Designing a nanobody against a phage major tail protein

A phenylalanine sits on a loop of the phi13-family phage major tail protein from Clostridium, a large, oily ring beside strands rich in glutamate, glutamine and threonine. That surface is the target here, and the binder is a 123-residue nanobody. Every structure and every effect on binding below is computed, not measured.

The target sequence: MAEARKKQGCRSCMVAFWNEEGTEFLAPEPIKDLEELQYQYTYAEGNNYADNVQNIYVKKPTGANITLTFSDIKSKLAAKMLGKKNKKGGTTTNVKDQPPRVAILFQETYSDGSYENKVFYNVKLSMDENSNKTAGENIEFTSKTITGRALPFSNGTVDGDIDFSLDSADPDVDTNKLQKFFEKVRFLDEEVA

The starting nanobody: QVQLVETGGGLVQPGGSLRLSCTASGFSINYGSMNWVRQAPGKGLEWLSRIAQMRGITKYADSVKGRFTISRDNAKNTLYLQMNSLQPDDTAVYFCARVEYDFNKKKEAVDSWGQGTQVTVSS

The predicted pose of the binder on its target:
């Protein structure tokens, strides 16, 4: 039995904002000072005997929880991702703050040298004030964590997609799209020269 | 499954050096945030150092900054702690730990611990 490849972590993390009209993504920008990106898919569960294939417990994906852990959250970009005003290094927390919807792009690397390029299309981010506290071990960590929720995304090209990924280990992978993944927000049915 | 094994502890004289190793199995050492923590006799846990998943960013507690260096070797799946200028109050059991964000608890938590290795600094 061949041993499954192991995740090594995430790299090349980027954020893409919408244009002012809300009609298309702008070019992705690197997320500076990021220490770690984690995500966990969420599901609604139920039994579906009528579809049957088998009397199998059915999970329906609803989105993903995402975390971005930083050394320090002081950059102009971080304030923009949270929908905060930033001027000459100053920021404010305002009752009218509305974080924009963003795409989050990253590369997930594996032990065999392979990787997966992934985008979550529709993410809203917020600061979790309890994110830096320890649980149960009396150890205090000093990193700052931004949390968010990735929801289904729809436009003229996709309908209901939470994410899109390309796996470098798939022998059938679209190598042009794989190589150009981080130049813009990409879609499954998009043709890339 | 997930396992962390520390080695390299021992007895050393004040001013001496040791290098601790932590070999991982069941996951890549580059996955998550890897940390060193120690527990002196009769004391609580003290965080010492972290190496981040991305770009290898390192952080140190003030008590060890400049004396200890965290690093990792992905090919050997091993985390290291180089400890220089050791003093008697560095005597402790040293643990490596993987820390990840726990989505249920909404905070960072130790996901995995090693068994620890004893370091004793004495004349």
């Amino acid at each position: 039995m061949a041993e499954a490849r192991k995740k090594q972590g995430c790299r090349s993390c980027m954020v893409a904002f919408w244009n002012e009209e809300g009609t298309e993504f702008l070019a992705p920008e690197p997320i500076k000072d990021l220490e770690e990106l984690q995500y966990q898919y969420t599901y609604a569960e139920g039994n579906n005997y009528a579809d049957n294939v088998q009397n199998i417990y059915v999970k329906k994906p609803t989105g993903a929880n995402i975390t971005l852990t930083f050394s320090d959250i002081k950059s102009k970009l971080a304030a923009k991702m949270l929908g905060k005003k930033n001027k000459k290094g100053g920021t404010t927390t305002n009752v009218k703050d509305q974080p924009p919807r963003v795409a989050i792009l990253f590369q997930e690397t594996y032990s065999d040298g392979s990787y997966e390029n992934k985008v979550f299309y529709n993410v809203k981010l917020s600061m979790d004030e309890n994110s830096n506290k320890t649980a149960g071990e009396n150890i205090e960590f000093t990193s700052k964590t931004i949390t968010g929720r990735a929801l289904p995304f729809s436009n003229g090209t996709v309908d209901g997609d939470i994410d899109f990924s390309l796996d470098s280990a798939d022998p059938d992978v679209d190598t042009n799209k794989l190589q150009k993944f981080f130049e813009k927000v990409r879609f499954l049915d998009e043709e890339v020269a | 499954q997930v396992q962390l094994v520390e080695t390299g502890g021992g007895l050393v004289q004040p001013g001496g050096s040791l290098r601790l190793s932590c070999t991982a199995s069941g996951f890549s050492i580059n996955y998550g945030s890897m940390n060193w923590v120690r527990q002196a006799p009769g004391k609580g846990l003290e965080w010492l150092s972290r190496i981040a998943q991305m770009r290898g960013i390192t952080k140190y507690a003030d008590s060890v900054k400049g004396r200890f260096t965290i690093s990792r070797d992905n090919a050997k799946n091993t985390l290291y702690l180089q400890m220089n200028s050791l003093q008697p109050d560095d005597t402790a059991v040293y643990f490596c730990a993987r820390v990840e964000y726990d989505f249920n608890k909404k905070k960072e938590a130790v996901d995995s611990w090693g068994q620890g290795t004893q370091v004793t600094v004495s004349s």

Residues are numbered sequentially along each chain, not by an antibody scheme. The phenylalanine is target F141, and in the starting model the binder meets it with W47, R50, V99 and E108. Of the binder's loops, CDR1 lies against target Q8, CDR2 gathers around E35, and CDR3 reaches across Q38 and T67. Each mutant is made from the incumbent, the best design so far, and compared with it.

The first mutant, Y31P+A52G+Y101K, is predicted to bind worse. It yields no reliable model of the complex, so the old contacts are the only guide. Binder Y31 rests on target K7 and Q8, A52 touches E35, and Y101 covers T67, T145 and T147. Proline restricts a backbone that hydrogen-bonds to Q8, glycine removes a small contact, and lysine lacks a flat ring. Any of these could be responsible.

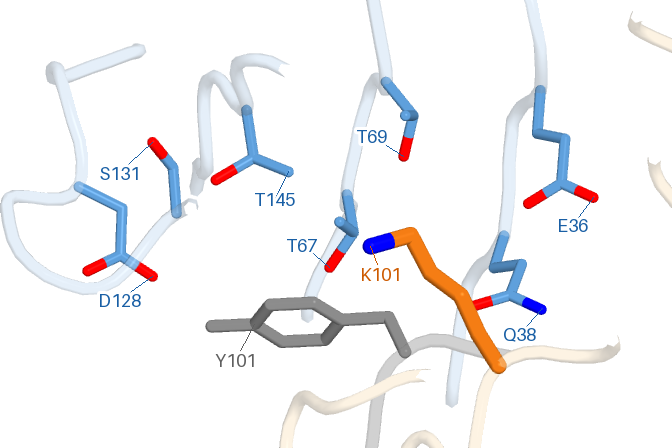
Y101K, with the old side chain in gray, the new one in orange, and target residues including T67, D128 and T145 in blue. The close-ups each come from a single predicted structure, whose polar contacts are dashed; the text counts only contacts that most of the models share.

R55K+K59N is also predicted to bind worse, and its placement on the target is uncertain. Binder R55 only grazes target D33, whereas K59 forms a salt bridge with target E35 and hydrogen-bonds to the backbone of S71. A short, neutral asparagine may fail to reach those partners, though this pair alone cannot separate the two changes.

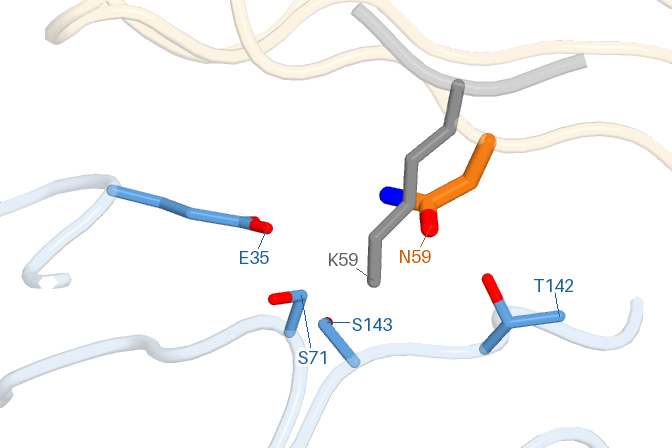
K59N beside target E35, S71, T142 and S143.

With N35P+R50Y+F103I, predicted binding is worse, and no dependable arrangement emerges. Tyrosine cannot reproduce binder R50's salt bridge to target E35, and isoleucine is smaller than the F103 ring, which spans target Q38 to Q40 and N65 to T67. Binder N35 merely brushes target F141, but a proline there could disturb the nanobody's own fold.

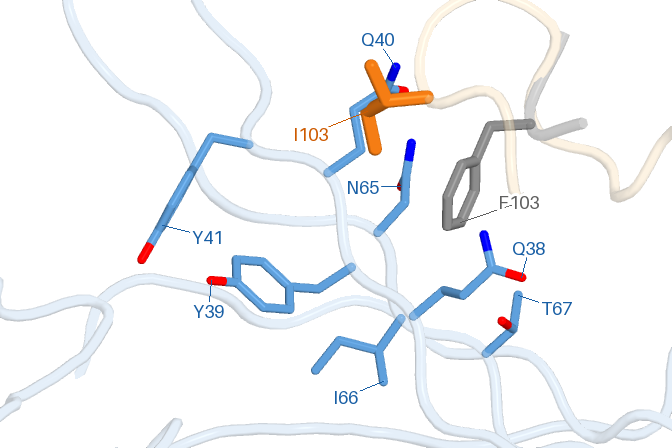
F103I, overlaid on the incumbent's pose, with target Q38, Y39, Q40, N65 and T67.

R55K alone is predicted to bind about the same, so the starting design stays. The faint contact with target D33 disappears, as does binder K59's salt bridge to E35. This points to K59N as the likelier liability in the earlier pair, although losing that salt bridge seems insufficient to explain it.

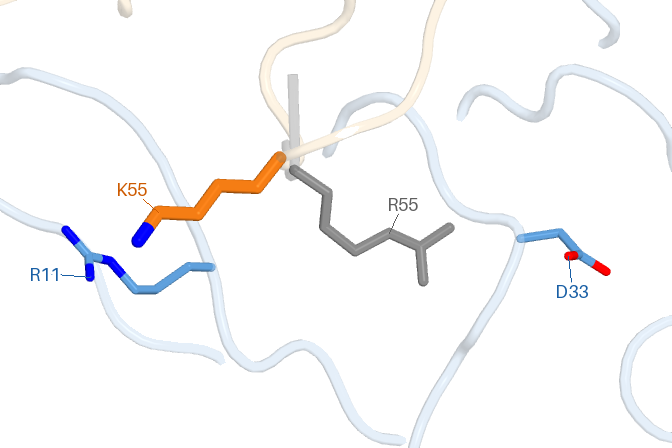
R55K near target R11 and D33.

For Q53N+Y101I the prediction is worse binding, with no trustworthy new contacts to inspect. Binder Q53 lies against target G9 and E36 and hydrogen-bonds to the backbone of C10. Asparagine has less reach, while isoleucine at binder position 101 gives up both the ring over the target's threonines and the hydrogen bond to D128. The blame cannot be divided.

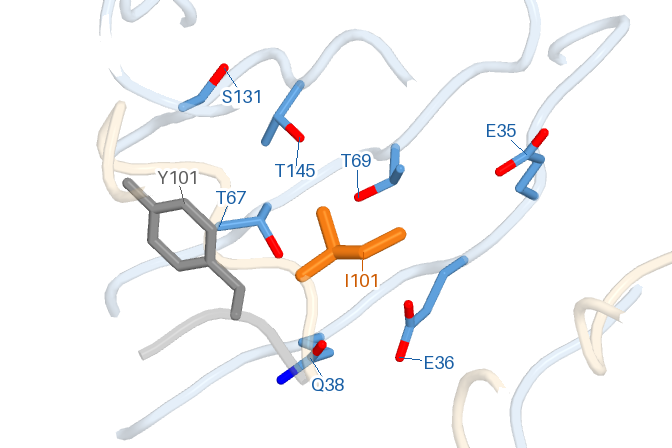
Y101I, placed on the incumbent's pose, among target Q38, T67, T69 and T145.

G26P+F103L is predicted to bind worse and cannot be placed with confidence. Binder G26 hardly meets target K6, so any cost of proline would probably come from stiffening the backbone. Leucine keeps position 103 hydrophobic, but may cover the target strands around Y39 and I66 less well than a broad ring.

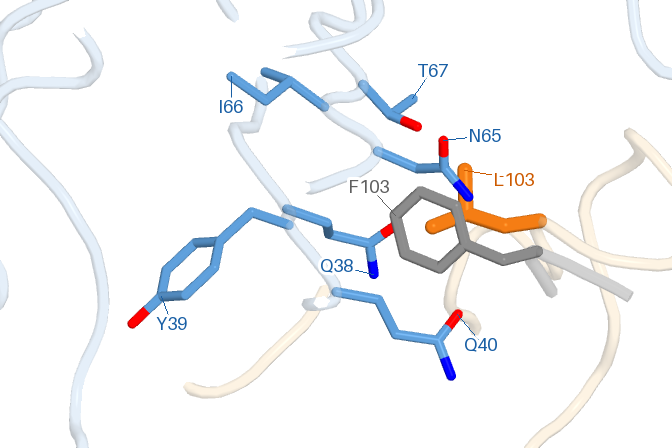
F103L against target Q38 to Q40 and N65 to T67.

Next comes R50E+K105I+E108L, which is predicted to bind worse, without a settled geometry. In the incumbent, binder K105 has no lasting target contact, and E108 touches target F141 while sitting near E36. R50E is the natural suspect because it turns an attraction to target E35 into a likely repulsion, but it is not tested alone.

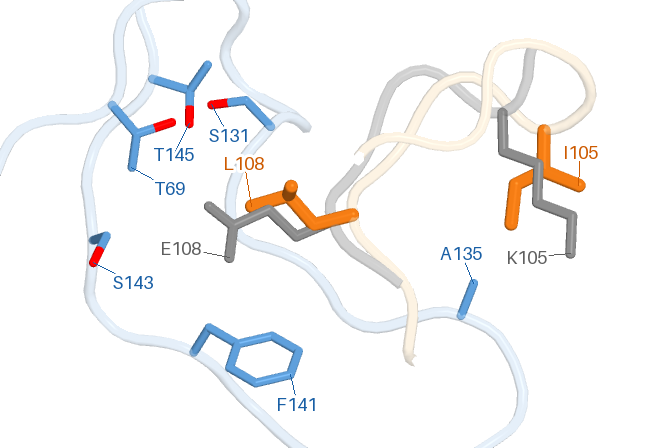
E108L and K105I, overlaid on the incumbent's pose, with target T69, S131, A135 and F141.

The single change R50L is predicted to bind worse, again leaving the complex unresolved. Binder R50 pairs with target E35, hydrogen-bonds to S143 and leans on F141. Leucine could offer a hydrophobic contact but neither polar one, suggesting that this position needs arginine's charge and reach.

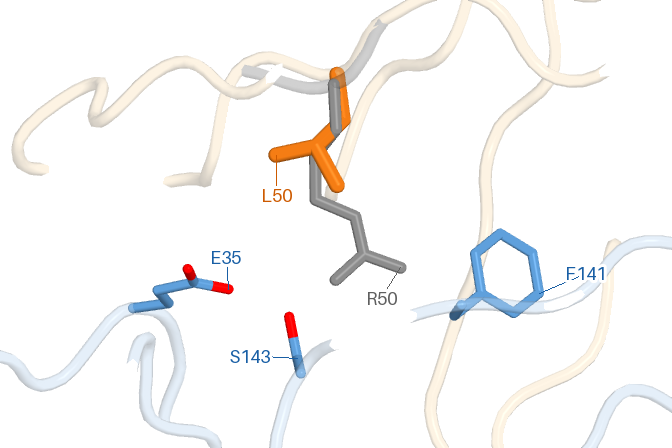
R50L, set on the incumbent's pose, with target E35, F141 and S143.

M54K is predicted to bind worse, and where the mutant would sit is unclear. Binder M54 nestles among target C10, C13 and L34 to L37, while its backbone hydrogen-bonds to that of E35. A lysine might look attractive so close to two glutamates, but the cysteines and leucines make this a largely hydrophobic spot, where burying a charge is probably costly.

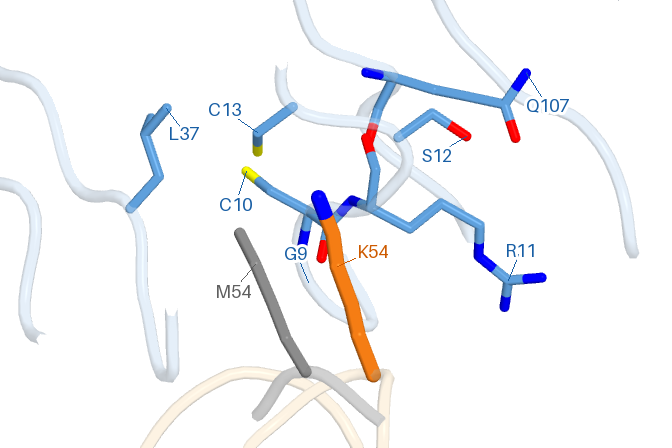
M54K, overlaid on the incumbent's pose, with target C10, R11, C13 and L37.

E108L on its own is predicted to bind far better and becomes the incumbent. The old glutamate holds a negative charge near target E36, whereas leucine makes only light contacts, including target T69, S131 and T145. With so little new packing, relief of repulsion is the likeliest explanation. Elsewhere, binder R50 gains a hydrogen bond to target T142, K59 loses its salt bridge, and binder E100 now sits near target E36. In the earlier triple mutant, the accompanying changes apparently mask this benefit.

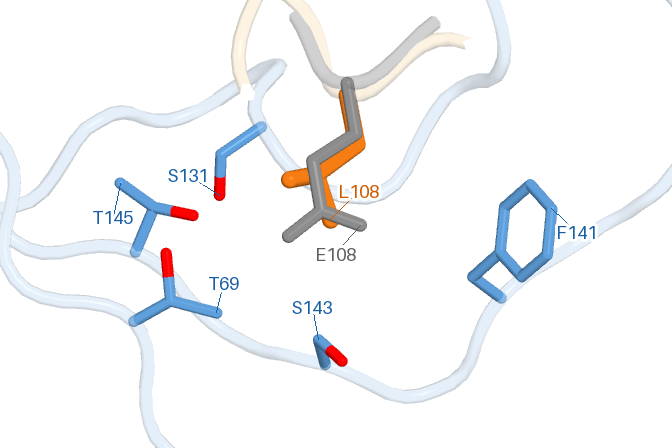
E108L among target T69, S131, F141, S143 and T145.

V99N, made on this new incumbent, is predicted to bind far worse. Both valine and asparagine touch target F141, so the difference seems to lie in the nature of the contact. An amide pressed against an oily ring gives up hydrogen bonds to water and gets little back. Binder R50 also loses its hydrogen bond to target T142, and binder Q53 its bond to the backbone of target C10. New contacts, such as a hydrogen bond from binder S33 to target E36, evidently do not compensate.

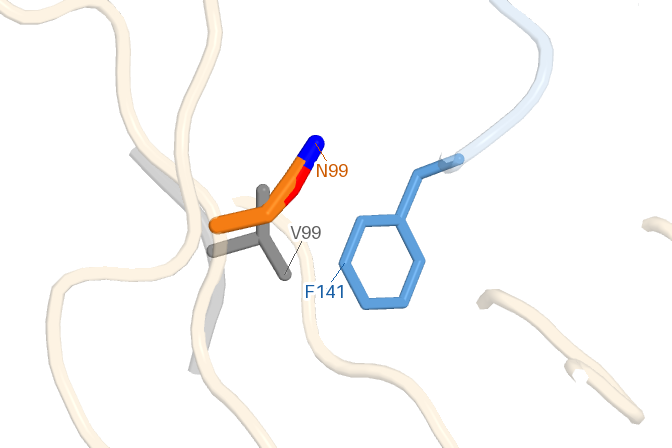
V99N next to target F141.

G26T+E100L is predicted to bind better, and both changes carry forward. Binder position 26 only skims target K6, whether it holds glycine or threonine. At position 100, leucine removes another negative charge near target E36 and settles against Q38. That makes E100L the more plausible contributor, though neither change is tested by itself. Binder W47 also picks up target I139 and binder R55 bonds to the backbone of target L34, while contacts with target S71 and A135 lapse.

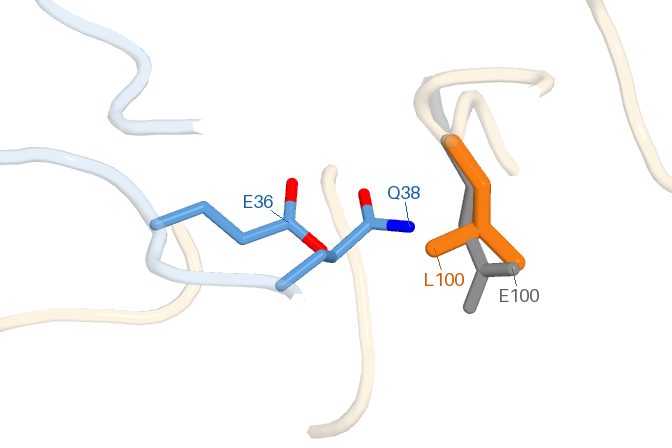
E100L with target E36 and Q38.

T26G+M54I leaves predicted binding about where it is, and the incumbent stays. Glycine lets go of the marginal contact with target K6. Isoleucine keeps the backbone hydrogen bond to target E35 and still lies along L34 to E36, but no longer reaches C10, C13 or L37. Unless the two effects cancel, binder T26 matters little and position 54 accepts a shorter hydrophobic side chain.

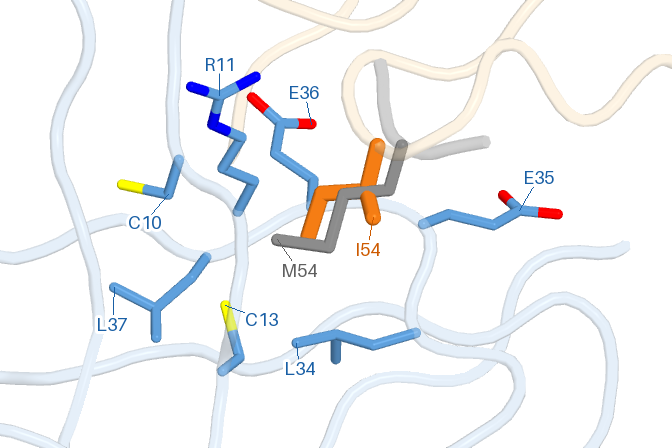
M54I among target C10, C13 and L34 to L37.

R55M is predicted to bind much like the incumbent and is not kept. Arginine's hydrogen bond to the backbone of target L34 goes, and methionine finds no consistent partner. Together with R55K, this suggests that binder position 55 contributes little, even when a model gives it a hydrogen bond.

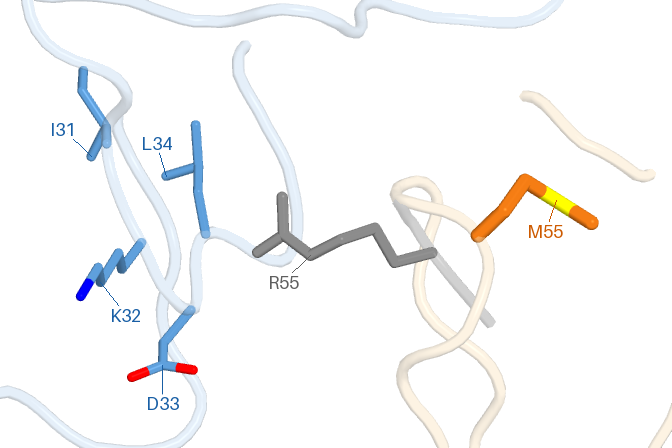
R55M near target I31, K32, D33 and L34.

With Q53S+M54I+K107R, the nanobody is predicted to bind better, and this mutant takes over as the incumbent. Serine gives up glutamine's hydrogen bond to target C10, but keeps the backbone pairing with E35 and adds a bond from its own backbone to E36. Binder I54 touches target C10 and L34 to E36. Binder R107 rests on target A135, where the incumbent's lysine has no regular contact, and binder R50 gains a hydrogen bond to the backbone of target F141. Smaller side chains may let CDR2 sit more snugly, or the arginine may steady CDR3, but the credit belongs to the three changes together.

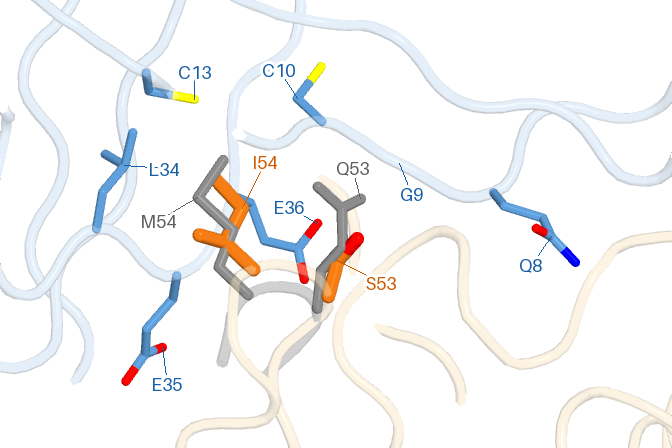
M54I and Q53S with target G9, C10, L34, E35 and E36.

S33D+R50Y+Y101W is predicted to bind far worse. Binder S33, whose backbone hydrogen-bonds to target E36, becomes a negative charge beside both E35 and E36. Tyrosine at binder position 50 hydrogen-bonds to target E35 and S143, but loses the salt bridge and the bond to the backbone of F141. Tryptophan retains the contacts of binder Y101 and adds target S131. The shift toward negative charge at an acidic patch therefore looks more suspect than the larger ring, although the three are not separated.

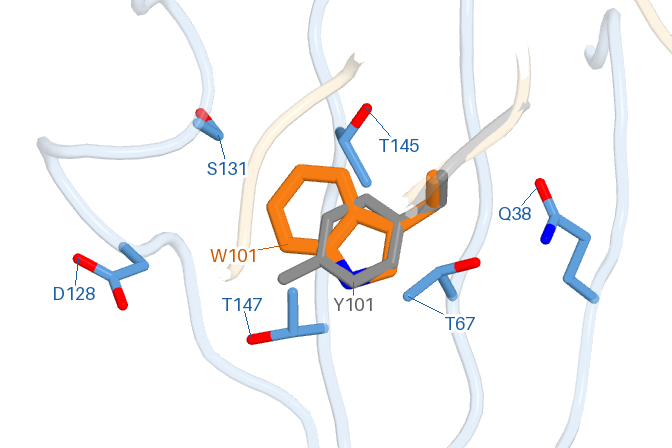
Y101W among target Q38, T67, S131, T145 and T147.

The best design overall carries G26T+Q53S+M54I+E100L+K107R+E108L. It is predicted to bind far better than the starting nanobody, and its interface is modelled with confidence.

The final sequence: QVQLVETGGGLVQPGGSLRLSCTASTFSINYGSMNWVRQAPGKGLEWLSRIASIRGITKYADSVKGRFTISRDNAKNTLYLQMNSLQPDDTAVYFCARVLYDFNKKRLAVDSWGQGTQVTVSS

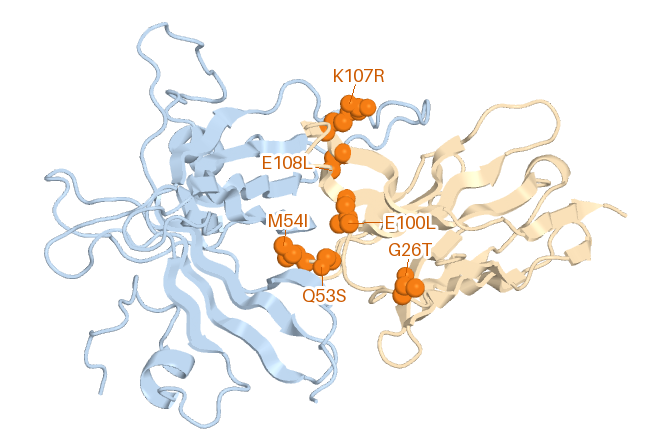
The whole final complex, with the target in pale blue, the binder in pale orange, and the side chains that differ from the start as orange spheres.

Above all, the predictions favor a binder that suits the target's acidic pair, E35 and E36. That means arginine at binder position 50 to pair with E35, and an uncharged side chain such as leucine at 108 and probably at 100. Around target F141 and I139, they favor a hydrophobic surface, with valine at binder position 99 and the framework's W47 and W113 alongside.

In CDR2, the backbone at positions 53 and 54 pairs with target E35. Serine fits at 53, and 54 does well with methionine or isoleucine. In CDR3, the rings of Y101 and F103 cover the target's strands and seem worth keeping, as does Y31 of CDR1 against target Q8, though each is only replaced alongside other changes. Binder position 55 looks forgiving. What the predictions discourage is negative charge near the target's glutamate pair, the loss of binder R50, a lysine at 54 and a polar side chain at 99.